# A minibinder against Deinococcus Regulation of enolase 1

The surface that the binder covers on Regulation of enolase 1, from Deinococcus, consists mostly of loops, with a few strand residues among them. It offers aromatic rings alongside charged and polar side chains. The binder is a 66-residue miniprotein of three helices.

Target sequence: MPVALPWAELKWLNEPDWTAAGDVLQIRTAPETDFWRLTHYGFVRDSGHFLHTRPLGEFTAQVRAEGTYEALYDQAGLMVRSHPGCWVKAGIEFVHGQRLSAVVTREYSDWSVQPTGNPAFVDLKITRRGDTLQVQSRLPGADWALLRLAYYPPEEPAAVGVYACSPQRGGFEVRFSGWRVGAPETESPY

Starting binder sequence: QLTRGERMLQKLEEQMRRAGPNASEEFEAEWRYVRSNVEAQAEAENTKGMSPAEIRRYRRLRRLRQ

Modelled complex:
């Protein structure tokens, strides 16, 4: 059964300015924040904001995200992370408009994007089960859809939570609500 | 001796010079993204093991070179 954990019980990697009231977390990003590893650019960035918990074993985590997307690579969503070389981030990323974005990192980052209609919010869900991470998104008025199915090493202990980055500015504002984490869902991602 | 990011930055700067006032806003944003990340990585490498006071001095000197 999914459990709504209070935001204040979660732990920060790279703590930003934030507030929480009931179910709603509000973040204002620090300048020049990102998560990226080597691919294309040859640099490593590990300065993004990540608020997480560490479930034992398999899980499904879910959240709604809203953001003030404006500058190139403003980004927010869900992240699963074991260490600097092993993580997945997924959500909305601004690349001349809001895009659904997934980055799978195993020593090198692997990025995919899809256009959207600049939605007011996105719902995101990540399921860790067996050797996979299943990333699903739901845009306003739509059903859940598979965004990414990725290999994730089953032996890695993992943190899961919300993330935000603004590589080209500070003050990107993100609002998360409906955070929960619980037993893994077993349904087909299609 | 340049890192891959530094080589990419050189290429983007050359492209910016060739385009002059015709450079697109998208291209300029990508150039700024690469520049800031190359600078951040160089700072991390150059300040490894430094105290907070030494890092503040390093940042001050770097700003003066700009």

All structures and binding outcomes here are computed, and none has been tested by experiment. Each trial makes substitutions in the best design so far and is compared with it.

## The loop around target Y41 and its neighbours

Trial 1 substitutes G to F at position 5 in helix 1, where the glycine forms a backbone-to-backbone hydrogen bond with target Y41. The predicted verdict is reduced binding, and the substitution is dropped. The variant cannot be placed reliably on the target, possibly because a large ring does not fit so near the loop.

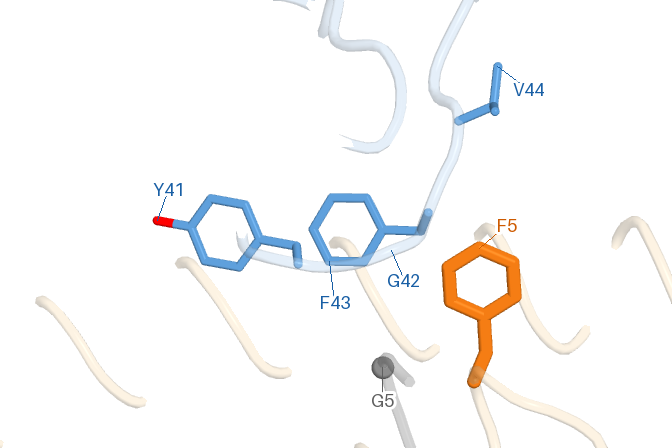
G to F at position 5, overlaid on the earlier pose near target Y41, G42 and F43, with the old side chain gray, the new one orange and target residues blue. Each close-up shows one of several predicted models, with close polar atoms joined by dashes; the text counts only contacts that most of the models share.

Trial 2 alters helix 2: E to F at position 30, Y to V at 33 and V to W at 34. Binder E30 hydrogen-bonds to target Y41 and Y73, and binder V34 rests on target Y41. Binder Y33 hydrogen-bonds to target D34 and lies against target Y41, F43, Y73, P167 and Q168. The variant behaves in the model as a severely compromised binder and is discarded. No dependable pose emerges, plausibly because two hydrogen-bonding side chains are lost together.

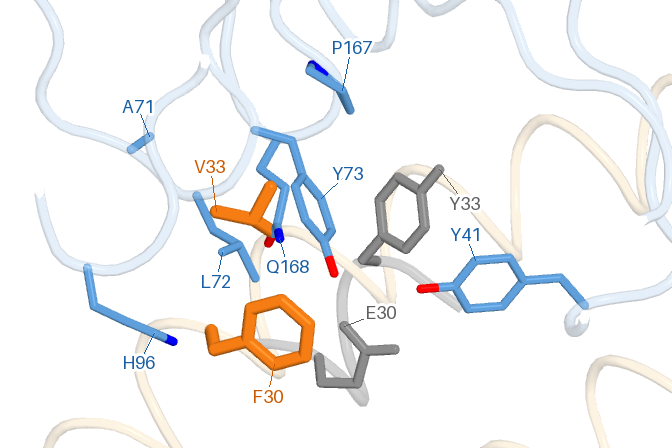
E to F at 30 and Y to V at 33, overlaid on the earlier pose near target Y41, Y73 and P167.

Trial 3 combines R to Q at position 4, E to R at 30, V to A at 38 and Q to N at 41. Binder R4 touches target Y41 and G42, E30 bonds to the two target tyrosines, and V38 has no steady partner. Binder Q41 touches target F43 and hydrogen-bonds to the backbone of target V44. Carrying these, the binder is predicted to bind far worse, and none is kept. Its placement is uncertain. Arginine at 30, a poor replacement for a hydrogen-bond acceptor, is one suspect.

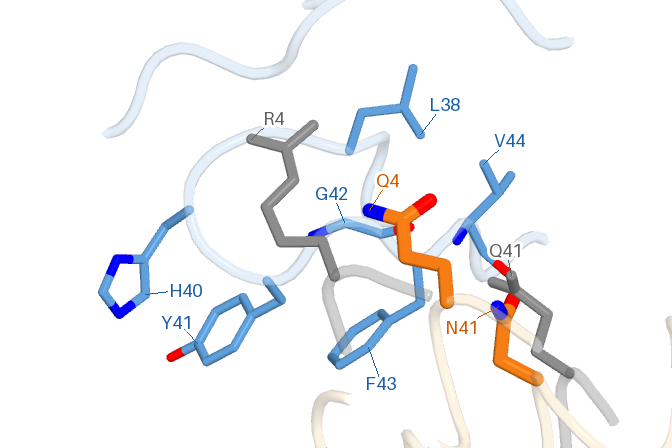
R to Q at 4 and Q to N at 41, overlaid on the earlier pose near target Y41, G42, F43 and V44.

Trial 4 makes Y to A at position 33, V to I at 34 and A to S at 40. The first two hold the contacts described in trial 2, while binder A40 grazes target R45. Where these substitutions are made, predicted affinity falls sharply, so the starting design stands. No reliable complex forms in the model, perhaps because alanine leaves the tyrosine's pocket empty.

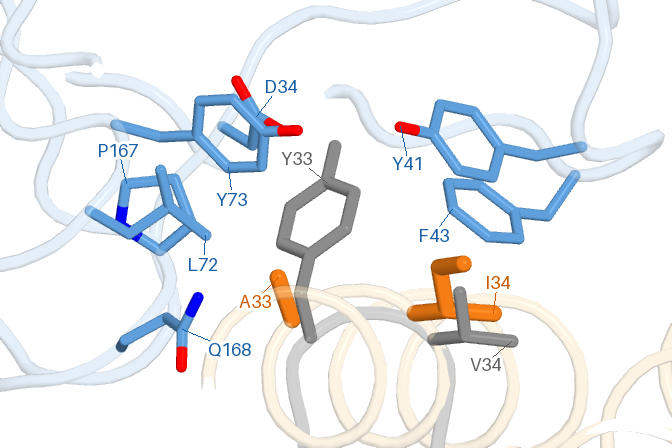
Y to A at 33 and V to I at 34, overlaid on the earlier pose near target D34, Y41, F43 and Y73.

Trial 5 introduces G to P at position 5, M to F at 8 and Q to D at 41. Binder G5 has its backbone bond to target Y41, M8 lies on target H40 and Y41, and Q41 meets target F43 and V44. The computed verdict is improved binding, and all three are carried forward.

Binder P5 now sits against target G42 and F43, F8 retains the methionine's partners, and D41 only brushes target F43. Binder E30 gains packing on target Y41, while R4 loses it. Compact proline and aromatic phenylalanine may fit this ring-rich loop well, though no substitution can be credited alone.

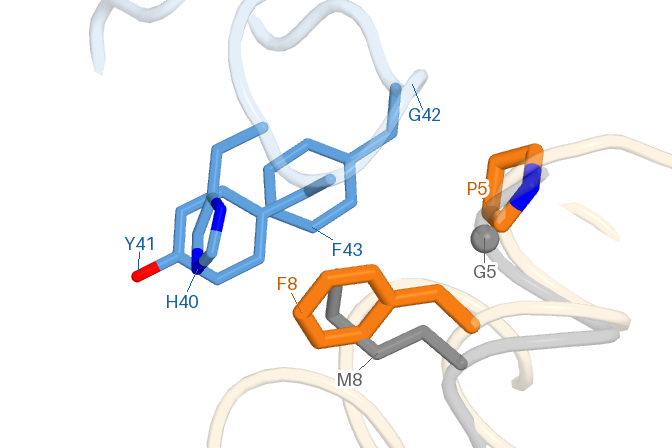
M to F at 8 and G to P at 5, with target H40, Y41, G42 and F43.

Trial 6 makes E to D at position 26, E to D at 30, Y to W at 33 and A to R at 40. Binder E26 leans on target H96, E30 engages both target tyrosines, Y33 occupies its pocket and A40 skims target R45. The variant is modelled as a much weaker binder and is set aside. It has no trustworthy pose. Aspartate may be too short to reach the tyrosines, and tryptophan lacks the hydroxyl suited to target D34.

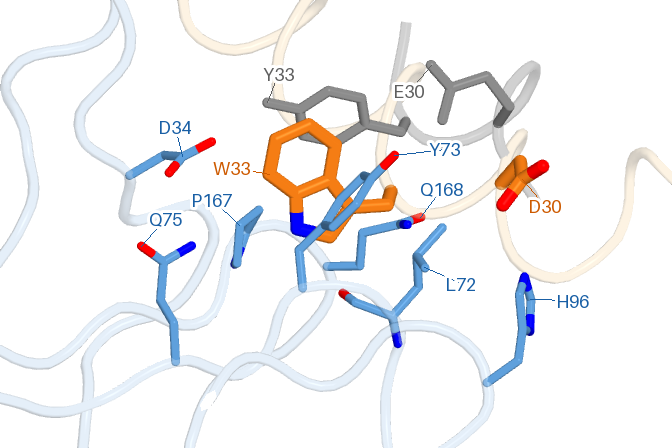
Y to W at 33 and E to D at 30, overlaid on the earlier pose near target D34, Y73 and H96.

## Helix 2 around the Q168 rim

Trial 7 substitutes S to R at position 36, where the serine lightly touches target P167. Carrying it, the binder is expected to bind about as well as the best design so far, which stays unchanged. The arginine lies along target Q168 and hydrogen-bonds to its side chain and backbone. The cost of immobilizing and desolvating a long side chain may offset these bonds.

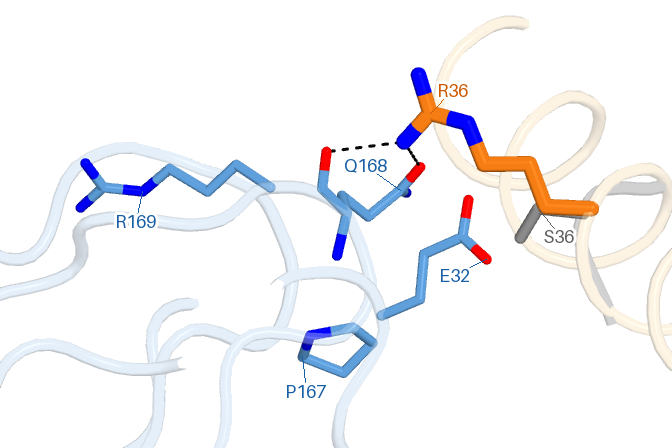
S to R at 36, with target E32, P167, Q168 and R169.

Trial 8 substitutes W to Y at position 31, which has no steady target contact. Where this change is made, predicted affinity climbs, and it is kept. The tyrosine makes no steady contact either, so contacts do not explain the gain. An effect on the binder's own helix packing is possible.

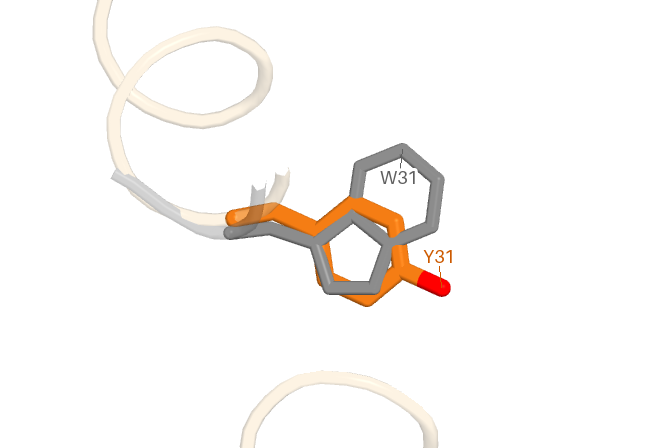
W to Y at 31, with no target residue close enough to be drawn.

## The contact faces of helices 1 and 2

Trial 9 combines R to L at position 4, P to R at 5, F to Y at 8 and E to K at 26. Binder R4 touches target G42, P5 meets target G42 and F43, F8 meets target H40 and Y41, and E26 meets target H96. The predicted verdict is greatly reduced binding, and the set is dropped. The pose is unresolved. As in trial 1, a large residue at 5 may crowd the loop, although the other changes could contribute.

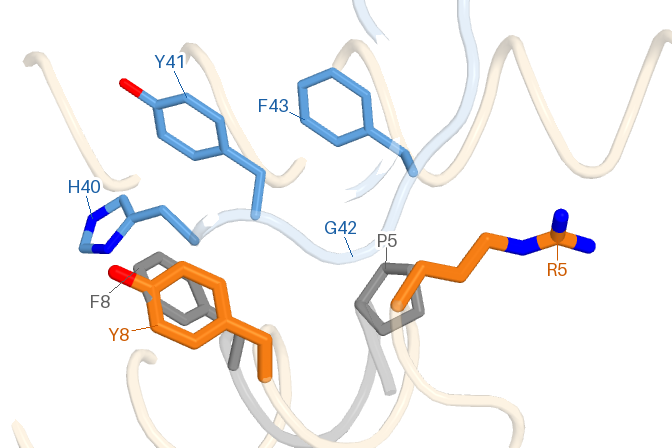
P to R at 5 and F to Y at 8, with target H40, Y41, G42 and F43.

Trial 10 makes P to F at position 5, A to Y at 29 and Y to I at 33. Binder P5 rests on target G42 and F43. Binder A29 and Y33 both hydrogen-bond through their backbones to target Q168, and Y33 also fills its pocket. The variant behaves computationally as a badly compromised binder and is discarded. No convincing pose is found, plausibly because two small residues become bulky while the pocket loses its ring.

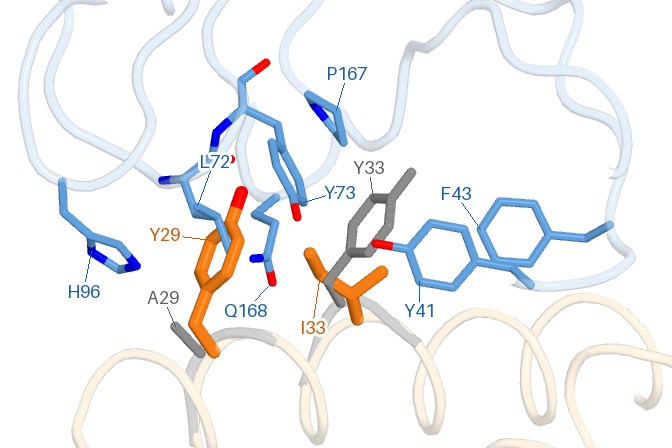
Y to I at 33 and A to Y at 29, overlaid on the earlier pose near target L72, Y73 and Q168.

Trial 11 makes R to N at position 4, Y to M at 33 and D to E at 41. Binder R4 touches target G42, Y33 holds the same contacts, and D41 by now forms a salt bridge with target R45. Carrying these, the binder is predicted to bind far worse, and none is retained. Its position is again uncertain. Methionine supplies neither ring nor hydroxyl, a likely but not isolated cause.

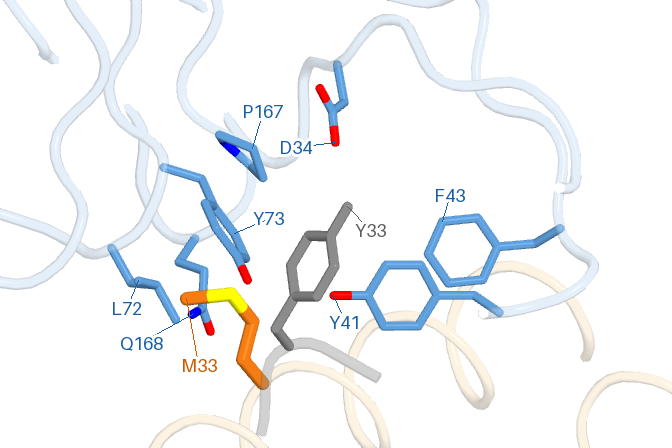
Y to M at 33, overlaid on the earlier pose near target D34, Y41, F43 and Y73.

## The edges of the interface and the scaffold behind it

Trial 12 introduces N to A at position 22, R to E at 32, A to I at 40 and R to Y at 62. Binder N22, in a loop, and R62, in helix 3, have no steady target partners. Binder R32 grazes target Q168, and A40 grazes target E32 and R45. Where these are made, computed affinity rises, and all four are carried forward.

Binder I40 packs against target E32 and R45, perhaps covering the nonpolar stems of their side chains. The other three substitutions add no contacts of their own. Binder S36 gains a hydrogen bond to target Q168 while A29 loses one, and binder R63 gains a salt bridge with target E32. Isoleucine is a plausible contributor, but it is not tested alone.

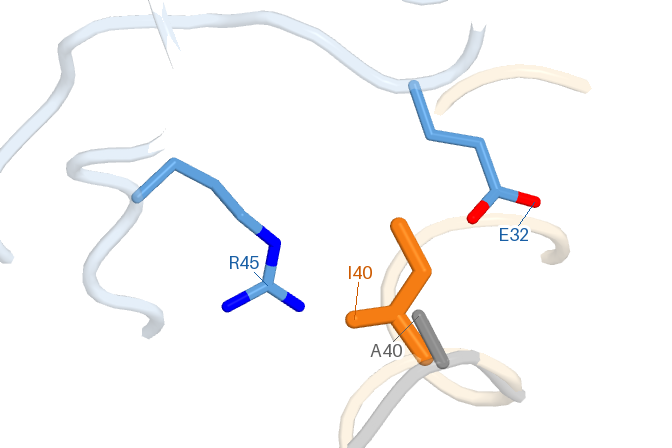
A to I at 40, with target E32 and R45.

Trial 13 makes E to Q at position 6, E to R at 28 and L to A at 61, none of which steadily touches the target. The predicted verdict is essentially unchanged binding, and they are not adopted. The new residues also stay clear of the target. The salt bridge from binder R63 to target E32 disappears, suggesting it is dispensable.

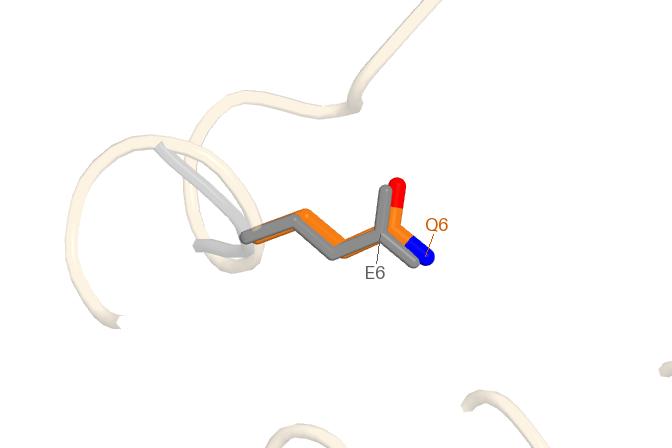
E to Q at 6, with no target residue close enough to be drawn.

Trial 14 combines A to S at position 29, N to W at 37 and I to Y at 40. Binder A29 brushes target L72 and H96, and I40 lies on target E32 and R45. Binder N37 packs against target F43 and R45 and hydrogen-bonds to R45 through both side chain and backbone. The variant is modelled as a far poorer binder and is dropped. It cannot be positioned with confidence, perhaps because tryptophan overfills the asparagine's snug polar site.

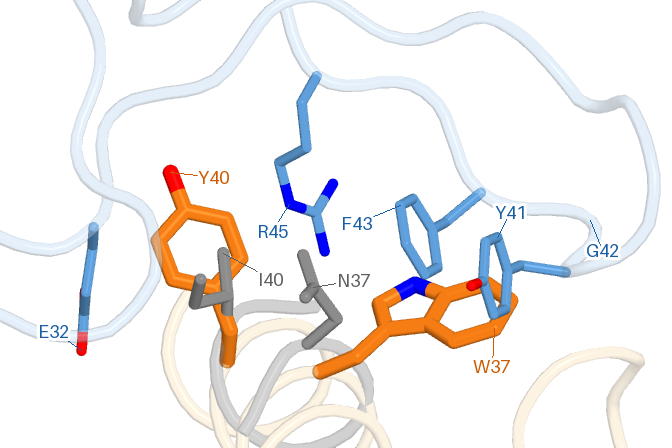
I to Y at 40 and N to W at 37, overlaid on the earlier pose near target E32, F43 and R45.

Trial 15 makes R to Y at position 4, F to M at 8 and R to F at 63. Binder R4 touches target G42, F8 lies on target H40 and Y41, and R63 pairs with target E32. Carrying these, the binder is expected to bind worse, and they are not kept.

Binder Y4 hydrogen-bonds to the backbone of target H40 and packs against target H40, Y41 and G42. Binder M8 keeps the same partners, and F63 has no steady contact. Since the salt bridge seems dispensable in trial 13, losing the ring at 8 may matter more, though the contacts do not settle this.

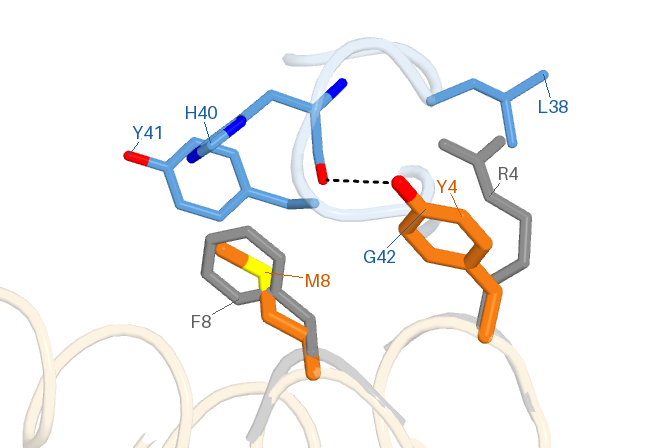
R to Y at 4 and F to M at 8, with target L38, H40, Y41 and G42.

Trial 16 substitutes A to E at position 42 in helix 2, which has no steady target contact. Where it is made, predicted affinity drops steeply, and the alanine stays. The glutamate finds no target partner either. Binder A29 gains packing on target L72, but binder E26, E30 and R63 lose their links to target H96, Y73 and E32, respectively. The added charge and bulk may disturb the binder's fold and shift its helices.

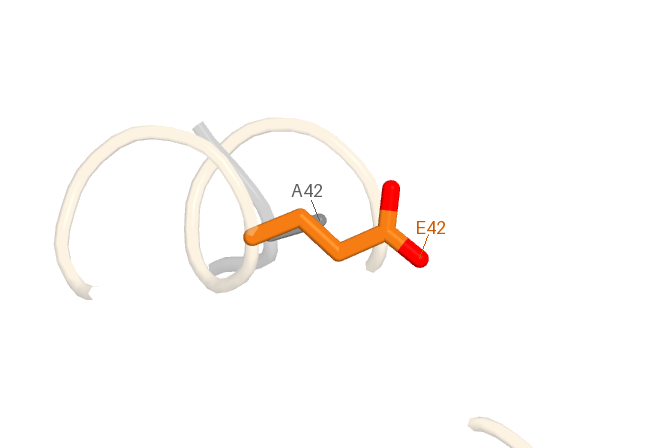
A to E at 42, with no target residue close enough to be drawn.

## What the target wants from a binder

The best design overall comes from trial 12 and includes the substitutions from trials 5 and 8. It is predicted to bind far better than the starting design, with a confidently modelled interface.

Final binder sequence: QLTRPERFLQKLEEQMRRAGPAASEEFEAEYEYVRSNVEIDAEAENTKGMSPAEIRRYRRLYRLRQ

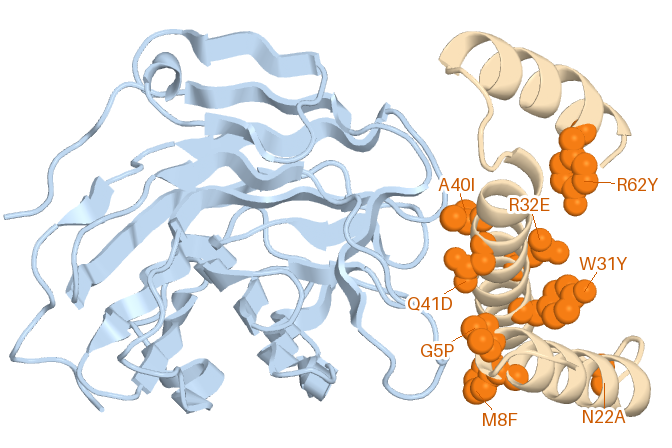
The whole final complex, with the target pale blue, the binder pale orange and side chains that differ from the start as orange spheres.

The predictions favor an interface centered on helix 2. Tyrosine at 33 offers a ring to the target's aromatic pocket and a hydroxyl to target D34, and glutamate at 30 reaches target Y41 and Y73. Every variant replacing either is predicted to bind far worse, although each also carries other substitutions.

Along the same helix, the favored design has glutamate at 26 on target H96, valine at 34 on target Y41 and serine at 36 bonded to target Q168. Around target R45 it places a small amide at 37, a branched hydrophobic residue at 40 and an acid at 41. On helix 1, the predictions favor compact proline at 5 together with phenylalanine at 8.

They disfavor a large side chain at 5, glutamate at 42 and, less certainly, bulky rings at 29 and 37. Extra hydrogen bonds at the rim need not improve predicted binding, whereas residues off the interface can matter, as the preference for tyrosine over tryptophan at 31 shows.